Target His22 is the residue to look at first. It sits in the loop Gly18-Leu19-Asp20-Gly21-His22 of the cobalamin-binding, C-terminal subunit of a bacterial methylmalonyl-CoA mutase, and in this protein family the histidine of that loop typically holds the cobalt of vitamin B12. Around it lie an oily patch (Leu19, Met69, Val70, Ala72, Ala75, Val76) and a charged edge (Arg79, Arg82, Glu83).

The binder is an antibody Fv. H: marks its heavy chain and L: its light chain, each numbered straight along the sequence shown; residues without a prefix belong to the target. Every structure and binding effect below was predicted in silico, and nothing was measured.

Target: MVMKSSRRIPRVLIAKIGLDGHNRGAQVVAYGLRDAGMEVIYTGIRQIAAGVAKTAVEEDVDVIGVSSMVGAHLAVLKRLKRELEALHAADIPVMMGGIIPEEDYDELRELGAGAIFPPGSEVKNIVQYILGVTNGIMDSGSSGNLVRQ

Starting antibody: VH: EVQLQESGPSLVKPSQTLSLTCSVTGDSITKYDWSWIRKFPGNKLEYMGYIGDDGSTNYHPSLKSRISITRDTSKNQYYLQLNSVTTEDTATYYCASASGLVWGAGTTVTVSS VL: DIVLTQSPATLSVTPGDSVSLSCRASQSVEEFFHWYQQKSHESPRLLIKYADESASGIPSRFSGSGSGTDFTLSINSVETEDFGMYFCQQLSVKPSTFGGGTKLEIK

Here is the predicted structure of the unmutated complex.
């Protein structure tokens, strides 16, 4: 893997849009991604889609992860994609988390969801997705990210 | 099918604590967020607060000093406790999923001497 | 707190009429907005979720539109079972709030 030496550390925005019943799931994901060597921006509660899109552009993030109240996932993604397009940032991948009926997966992907992670998804799978769409490498924190020939 | 049923007293004296139970059947309460909502005489609805699937809570700011929402996952129940009630707390109390998809039948509570 | 203002307070109609109910938010709630019907001595029934999505089992004569601050519930060809109270709710900003209601009654 000679050509991986110069990839940057992914910057990931984790956000909760709308009325959210809990912070714990998003915090666990944020901590897991940080432990994997990523730069994580966690916006906390009381977010609207316009604010998330603005933060994503201002912080120059590589990926947006969003969760929402049960049943809000289609509305959240529709609005977030519209806001990103208005900021000329529609190419930023959006991953969806939370309780999402499987019957809605196709519509979410058609609306532009890059990935869907139901409750209990392993952090390693989320990491793998982010690395795939960003071509980034994880920050090892100990030996550096020198190319191994 | 998820179903919700409120239970508790229909009459509470001023300065006492109102305690209500919501019994949930058809699924585990640990999968969803659960709320208490009340409807005053005159048809005004108030979203009192909710308890999340992880046990965390969020309360209406005007009630924060005297409200408590708790749960018992082994009984599949969650609870409302409202301290120091006055006649202004007379209302029909509903338990509901926090998303508004499922509601209980409601229980009317009168606060009077 | 976000104030939801419903108008009119009362709407008197004959079965078969088509009507529109208005709800206006004091600031944008984007699409995080529900419509409910409540008949006497019943719990609220979700009609429209997230501004324009029909809830399960709701007749097609009910539809929702709007986003941001101005929302409309439309009922095409009101039926006798449609009379009752209608409430709007926002779920964008804590605390969640409800409108004061519109009473739909027989003329």
């Amino acid at each position: 893997m000679v050509m991986k030496s110069s990839r940057r550390i992914p910057r990931v925005l984790i956000a909760k849009i709308g009325l959210d019943g809990h912070n714990r799931g998003a915090q666990v994901v944020a901590y897991g991604l940080r432990d994997a060597g990523m730069e994580v921006i966690y916006t906390g509660i009381r977010q609207i889609a316009a604010g998330v899109a603005k933060t994503a552009v201002e912080e120059d993030v590589d990926v947006i992860g969003v969760s929402s109240m049960v049943g809000a996932h289609l509305a959240v993604l529709k609005r977030l994609k519209r806001e990103l397009e208005a900021l000329h940032a529609a190419d930023i991948p959006v991953m969806m988390g939370g309780i999402i009926p499987e019957e809605d997966y196709d519509e979410l992907r058609e609306l532009g969801a890059g990935a869907i992670f139901p409750p209990g998804s392993e952090v390693k799978n989320i990491v793998q997705y982010i690395l795939g769409v960003t071509n980034g490498i994880m920050d090892s924190g100990s030996s550096g990210n020198l190319v191994r020939q | 099918e998820v179903q919700l049923q409120e239970s508790g007293p229909s009459l509470v004296k001023p300065s006492q604590t109102l305690s209500l139970t919501c019994s949930v059947t058809g699924d585990s309460i640990t999968k969803y967020d659960w709320s208490w909502i009340r409807k005053f005489p005159g048809n005004k609805l108030e979203y009192m607060g909710y308890i999340g699937d992880d046990g965390s809570t969020n309360y209406h700011p005007s009630l924060k000093s005297r409200i408590s929402i708790t749960r018992d996952t082994s009984k599949n129940q969650y609870y409302l406790q409202l301290n120091s009630v006055t006649t202004e707390d007379t209302a029909t109390y509903y338990c509901a999923s926090a998303s508004g998809l499922v509601w209980g039948a409601g229980t009317t509570v009168t606060v009077s001497s | 707190d976000i104030v939801l203002t419903q108008s009119p307070a009362t709407l008197s109609v004959t079965p078969g009429d088509s009507v529109s109910l208005s709800c206006r938010a004091s600031q944008s709630v984007e699409e995080f907005f529900h419509w409910y019907q409540q008949k006497s001595h019943e719990s609220p029934r979700l009609l429209i979720k997230y501004a324009d999505e029909s809830a399960s089992g709701i007749p097609s004569r009910f539809s929702g539109s709007g986003s941001g601050t101005d929302f409309t519930l439309s009922i095409n060809s009101v039926e006798t079972e449609d009379f009752g109270m209608y409430f709007c709710q926002q779920l964008s900003v804590k605390p969640s709030t409800f409108g004061g209601g519109t009473k739909l009654e027989i003329k």

At the start, H:Asp53 hydrogen-bonded to His22, and H:Tyr50 and H:Tyr47 lay against Leu19. L:Glu31 formed salt bridges with Arg79 and Arg82. Each design below was made from the parent sequence, meaning the best one so far.

### Design 1: H:D33Y, L:L91I, L:S92P, L:K94R

H:Asp33, in CDR-H1, hydrogen-bonded to the backbone of Gly21, although its negative charge sat near that of Asp20. The other three mutations were in CDR-L3. L:Leu91 paired backbone to backbone with Leu19 and also touched its side chain, L:Lys94 lay against Leu19, and L:Ser92 made only marginal contact.

Honestly, the four-mutation mutant looks like a big step backward in the prediction, so the parent sequence stayed as it was. The model gave no trustworthy placement for the new side chains. Tyrosine is much bulkier than aspartate and may not fit against Gly21, but the four changes can't be separated.

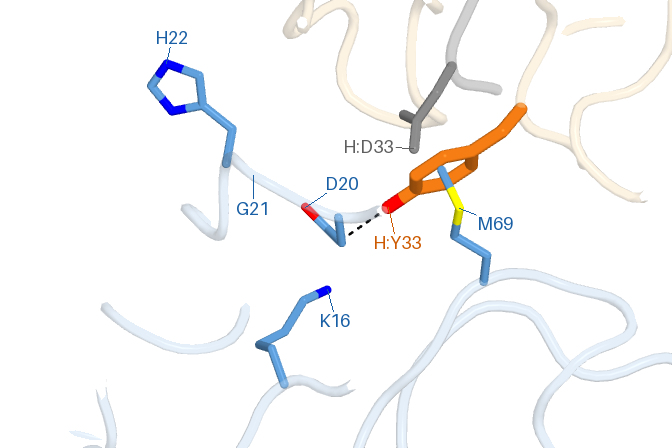
Close-up of H:D33Y, with the old side chain in gray, the new one in orange and target residues including Asp20, Gly21 and His22 in blue. Each close-up shows one of several predicted models, with close polar atoms joined by dashes; some don't hold up in repeat predictions, and the text doesn't count them.

### Design 2: H:Y50M, H:S56G, L:F32H, L:L91V

H:Tyr50, in CDR-H2, covered Leu19 and Gly21, while H:Ser56 in the same loop only grazed Gly21 and His22. L:Phe32, in CDR-L1, sat on Ile17 and Val76. L:Leu91 held Leu19 as before.

If this binder is edited by these four mutations together, it is predicted to bind the target far less strongly. The parent sequence was kept. With no reliable pose, there are no new contacts to read. One possible factor is L:F32H, which puts a more polar ring where the target offers Ile17 and Val76.

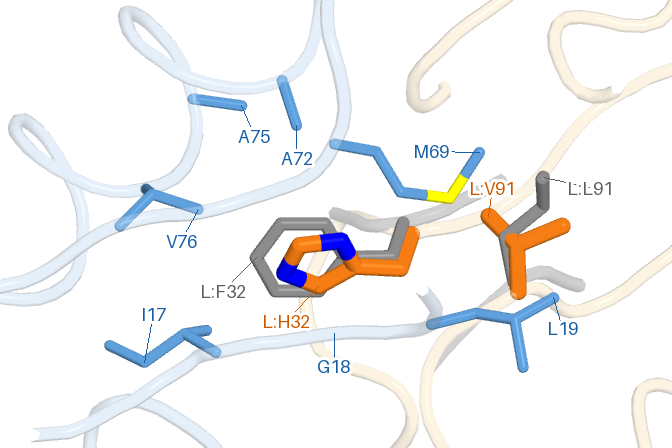
Close-up of L:F32H and L:L91V near target residues Ile17, Leu19, Met69 and Val76.

### Design 3: L:F32M

This was a single mutation at the same CDR-L1 position, where L:Phe32 rested on Ile17 and Val76.

Predicted interface for L:F32M against the target: likely better than that of the parent sequence. It became the new parent. L:Met32 kept Val76, let go of Ile17 and picked up Ala72. A flexible, oily side chain probably suits this small-residue surface well.

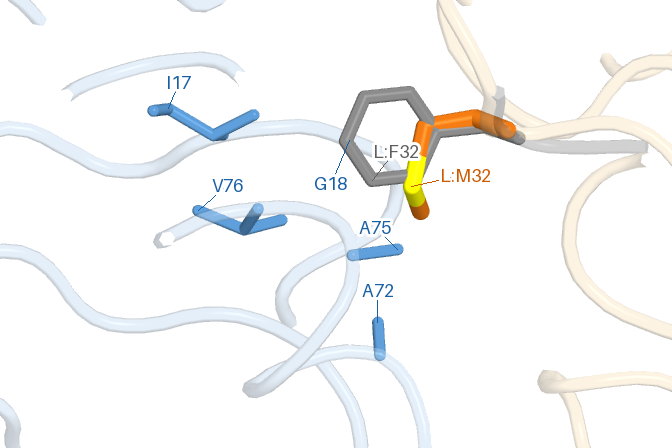
Close-up of L:F32M near target residues Ile17, Ala72 and Val76.

### Design 4: H:Y32H, H:A98M, H:S99Y, L:S92E

H:Tyr32, in CDR-H1, covered Val70 and Ile99. In CDR-H3, H:Ser99 sat against Met69, and H:Ala98 was only just in reach of Leu19 and Met69. L:Ser92 skimmed Gly18, Gln47 and Ile48.

Carrying all four mutations, the binder is expected to attach to the target far less firmly, so the parent sequence didn't change. The pose was too uncertain to assign contacts. Two much larger side chains side by side in CDR-H3 may have crowded the loop, though nothing here isolates them from the other two changes.

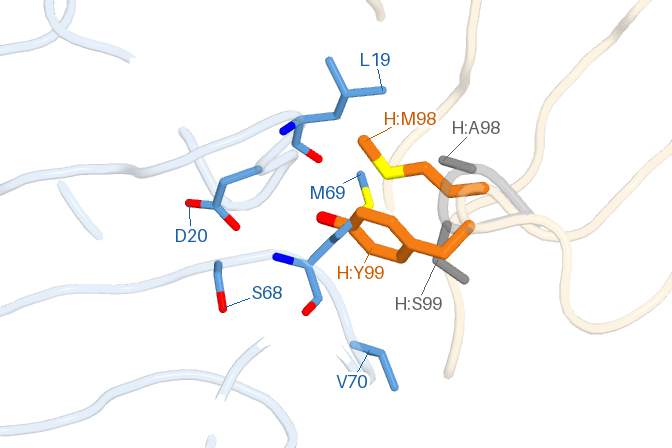
Close-up of H:S99Y and H:A98M, laid onto the earlier design's pose, near target residues Leu19, Asp20, Met69 and Val70.

### Design 5: L:K94L

L:Lys94, in CDR-L3, lay along Leu19 with its positive charge on the same side of the site as Arg46.

The L:K94L variant looks, in the prediction, like a better binder than the parent sequence, and it took over as parent. L:Leu94 stayed on Leu19 and added contact with Arg46, while H:Tyr50 gained a hydrogen bond to Arg46. Swapping a charged side chain for an oily one likely suits Leu19 and removes a positive charge from the neighborhood of Arg46.

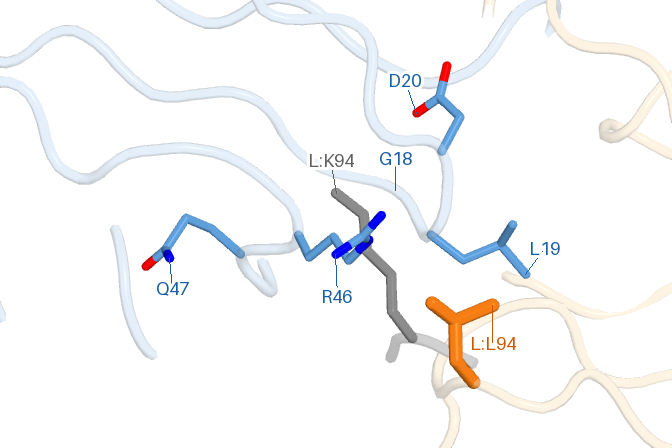
Close-up of L:K94L near target residues Leu19, Asp20 and Arg46.

### Design 6: H:A98L, L:M32S, L:F33L, L:V93E

H:Ala98 made slight contact with Leu19. L:Met32 now touched Met69 and Ala72. L:Phe33 (CDR-L1) and L:Val93 (CDR-L3) had no steady contact with the target.

Evaluated H:A98L, L:M32S, L:F33L and L:V93E. This binder is predicted to bind much more weakly than the parent sequence, which therefore stood. No dependable contacts came out of the model. Serine is small and polar, so L:M32S probably gave up oily contact with Met69 and Ala72, but its share of the loss is unknown.

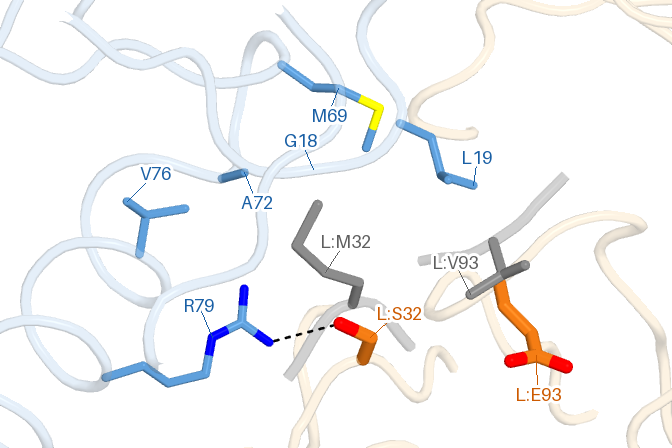
Close-up of L:M32S and L:V93E near target residues Leu19, Met69, Ala72 and Arg79.

### Design 7: L:E30D

L:Glu30, in CDR-L1, was busy. It touched Ile48, Ala49 and Arg79, and hydrogen-bonded to the backbone of Ala49 and Ala50, despite having Glu83's like charge nearby.

Honestly, the L:E30D mutant looks like a large step backward in the prediction, and the parent sequence was retained. L:Asp30 formed a salt bridge with Arg79 but lost Ile48, Ala49 and both backbone hydrogen bonds. L:Met32 also lost Met69. Aspartate has the same charge but is shorter, so it probably can't reach everything glutamate did.

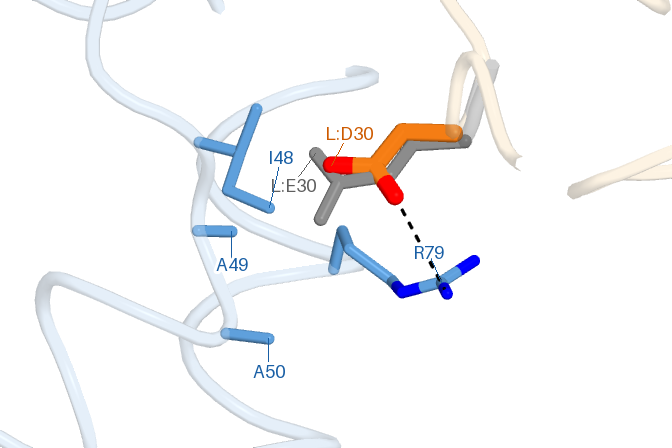
Close-up of L:E30D near target residues Ile48, Ala49, Ala50 and Arg79.

### Design 8: H:A98I

H:Ala98, in CDR-H3, barely reached Leu19. This time it was changed alone.

If this binder is edited by H:A98I, it is predicted to bind the target less strongly, so the parent sequence remained. H:Ile98 did settle on Leu19, and the backbone of H:Lys31 gained a hydrogen bond to His22. However, H:Tyr50 lost its hydrogen bonds to the backbone of Leu19 and Gly21, and H:Ser99 lost Met69. The added bulk may have disturbed these neighbors.

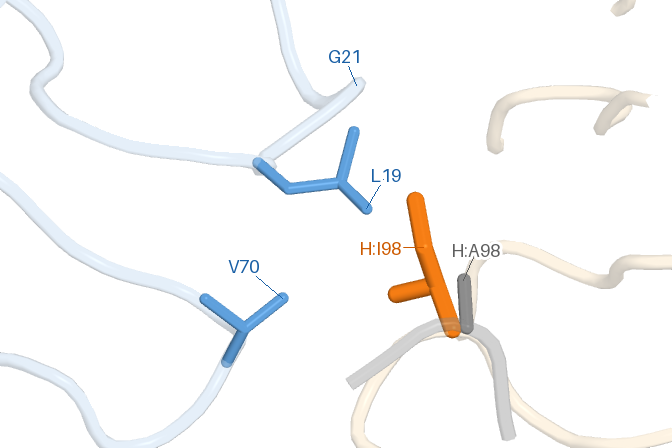
Close-up of H:A98I near target residues Leu19, Gly21 and Val70.

### Design 9: H:Y50H, H:A98I, L:V93Q, L:S96T

H:A98I came back with company. H:Tyr50 touched Leu19 and Asp20 and hydrogen-bonded to Arg46 and to the backbone of Leu19 and Gly21. In CDR-L3, L:Val93 had no steady contact and L:Ser96 only brushed Leu19.

Predicted interface for the four mutations against the target: likely better than that of the parent sequence, which they replaced. H:Ile98 now sat on Leu19 and Asp20, and L:Thr96 on Leu19. H:His50 and L:Gln93 made only light contact, and L:Met32 lost Met69. Since H:A98I alone was predicted to hurt, at least one partner must matter. The smaller ring of H:His50 may make room for H:Ile98, but that isn't proven here.

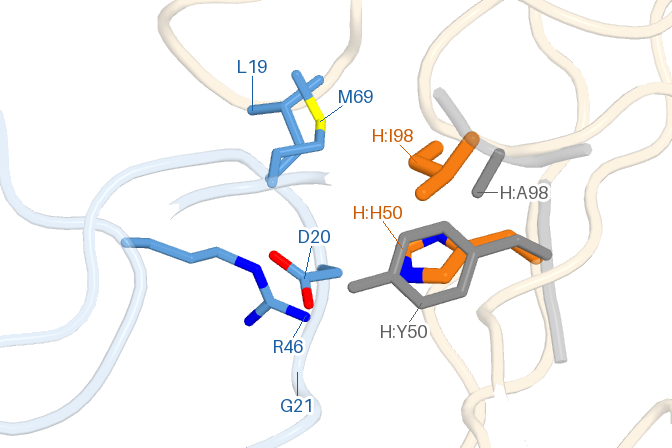
Close-up of H:Y50H and H:A98I near target residues Leu19, Asp20, Arg46 and Met69.

### Design 10: L:S92I

L:Ser92, in CDR-L3, had marginal contact with Leu19 and Ile48.

Carrying L:S92I, the binder is expected to attach to the target with about equal firmness, and the parent sequence was left alone. L:Ile92 lay against Ile48, but L:Glu30 lost its own contact there. One oily contact seems to have been traded for another.

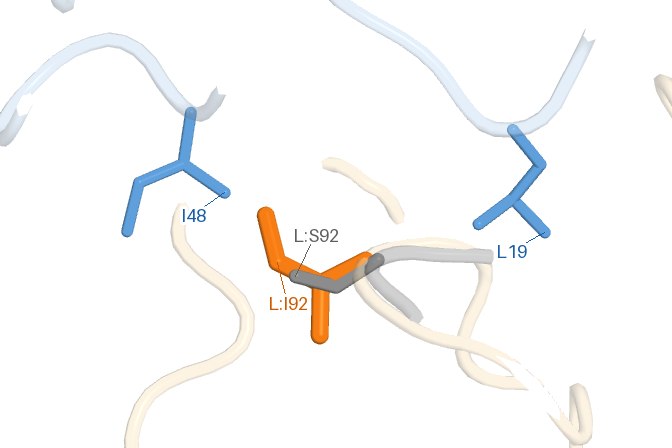
Close-up of L:S92I near target residues Leu19 and Ile48.

### Design 11: H:D33H, L:D52S, L:E53L, L:L91W

H:Asp33 still hydrogen-bonded to the backbone of Gly21 and lay against Asp20. L:Leu91 touched Leu19 and Met69. In CDR-L2, L:Asp52 was near Lys78, and L:Glu53 grazed Gly71, Leu74 and Ala75.

The four-mutation variant looks, by prediction, like a much worse binder than the parent sequence, which was kept. No contacts could be assigned with confidence. Tryptophan is far larger than leucine and may not fit between Leu19 and Met69, but any of the four could be to blame.

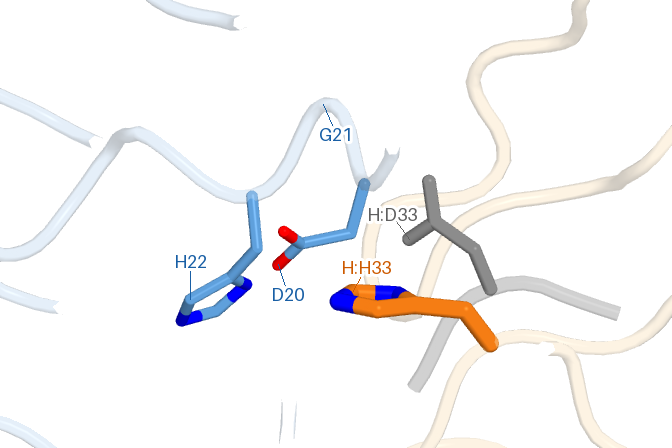
Close-up of H:D33H, laid onto the earlier design's pose, near target residues Asp20, Gly21 and His22.

### Design 12: L:E30Y, L:E31L, L:Y50E, L:E53D

L:Glu30 kept its backbone hydrogen bonds to Ala49 and Ala50, and L:Glu31 its salt bridges to Arg79 and Arg82. L:Tyr50, in CDR-L2, covered Met69, Gly71, Ala72 and Ala75 and hydrogen-bonded to the backbone of Val70. L:Glu53 made slight contact.

Evaluated all four together. This binder is predicted to bind far more weakly than the parent sequence, so nothing carried over. The model couldn't settle the new side chains. L:E31L removes the charge that paired with two arginines, a plausible part of the loss.

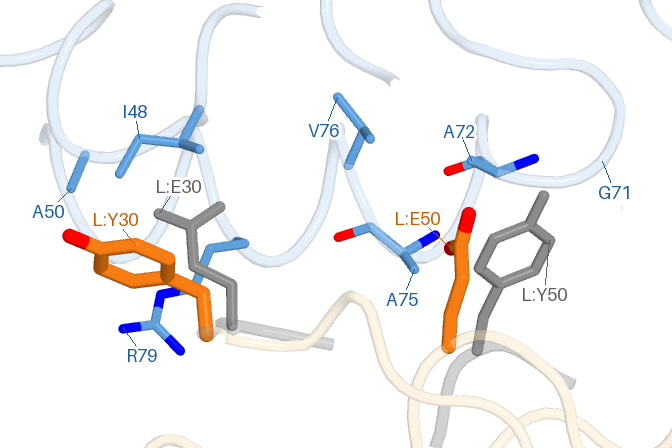
Close-up of L:E30Y and L:Y50E, laid onto the earlier design's pose, near target residues Ala50, Ala72, Ala75 and Arg79.

### Design 13: L:E30Y

Here the tyrosine was tried alone, in place of the glutamate that held Ile48, Ala49, Ala50 and Arg79.

Honestly, the L:E30Y mutant looks like a large step backward in the prediction, and the parent sequence held. L:Tyr30 kept Ile48 and Arg79 but lost Ala49 and both backbone hydrogen bonds. L:Asp52 gained a salt bridge with Lys78, yet H:Ile98 and L:Leu91 came off Leu19. Tyrosine has no negative charge to offer Arg79, which probably contributed.

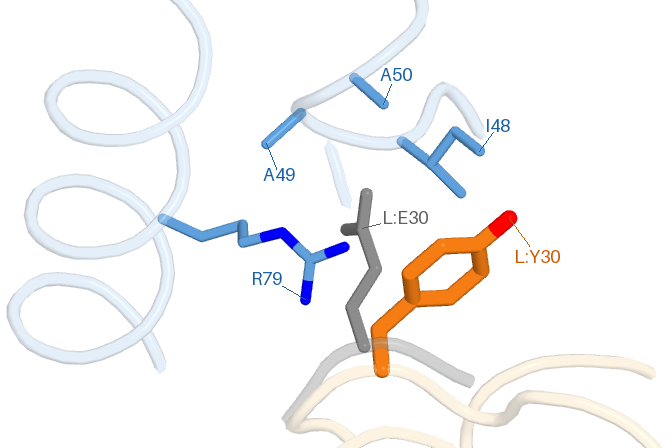
Close-up of L:E30Y near target residues Ile48, Ala49, Ala50 and Arg79.

### Design 14: L:S54R

L:Ser54, in CDR-L2, had no steady contact with the target.

If this binder is edited by L:S54R, it is predicted to bind the target about as strongly, and the parent sequence stayed. L:Arg54 found no steady contact either, which fits the lack of change.

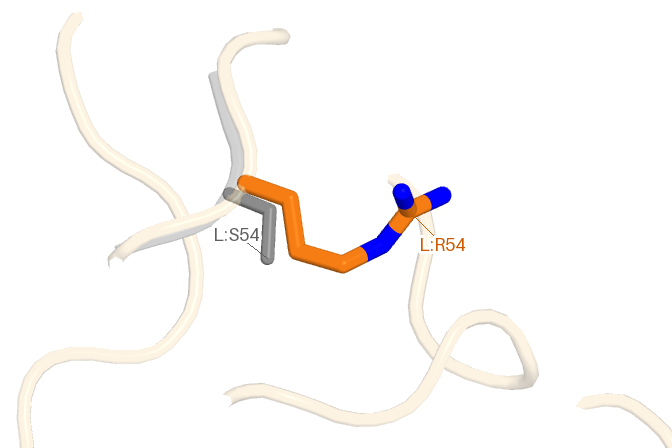
Close-up of L:S54R, with no target residue close enough to be drawn.

### Where it ended up

The best sequence overall was design 9, predicted to be far better than the start. It carries L:F32M, L:K94L, H:Y50H, H:A98I, L:V93Q and L:S96T.

Final antibody: VH: EVQLQESGPSLVKPSQTLSLTCSVTGDSITKYDWSWIRKFPGNKLEYMGHIGDDGSTNYHPSLKSRISITRDTSKNQYYLQLNSVTTEDTATYYCASISGLVWGAGTTVTVSS VL: DIVLTQSPATLSVTPGDSVSLSCRASQSVEEMFHWYQQKSHESPRLLIKYADESASGIPSRFSGSGSGTDFTLSINSVETEDFGMYFCQQLSQLPTTFGGGTKLEIK

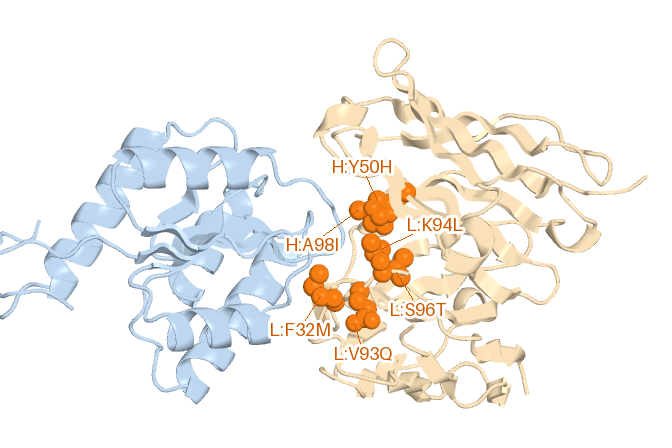
The whole final complex, with the target in pale blue, the binder in pale orange and the side chains that differ from the start as orange spheres.

### What this target wants from a binder

The predictions favor glutamate at L:30 most clearly: aspartate and tyrosine each failed badly alone, and both lost the hydrogen bonds to the backbone of Ala49 and Ala50. Keep L:Glu31 too, for Arg79 and Arg82, though it was only ever changed in a group.

Around Leu19 and Ala72, they favor oily side chains of the right size. Methionine at L:32 and leucine at L:94 each helped alone. Isoleucine at H:98 helped only alongside H:Y50H, L:V93Q and L:S96T, so treat those four as a package.

H:Asp33, L:Leu91 and L:Tyr50 look worth keeping for their contacts with the Leu19-Gly21 loop and the Met69-Ala75 surface. Every group that changed one of them did far worse, but none was tested alone. H:Asp53, which holds His22, was never changed. L:92 and L:54 look tolerant, since isoleucine and arginine there made little difference.

Avoid shortening or neutralizing L:Glu30, and be wary of adding bulk at H:98 without adjusting its surroundings.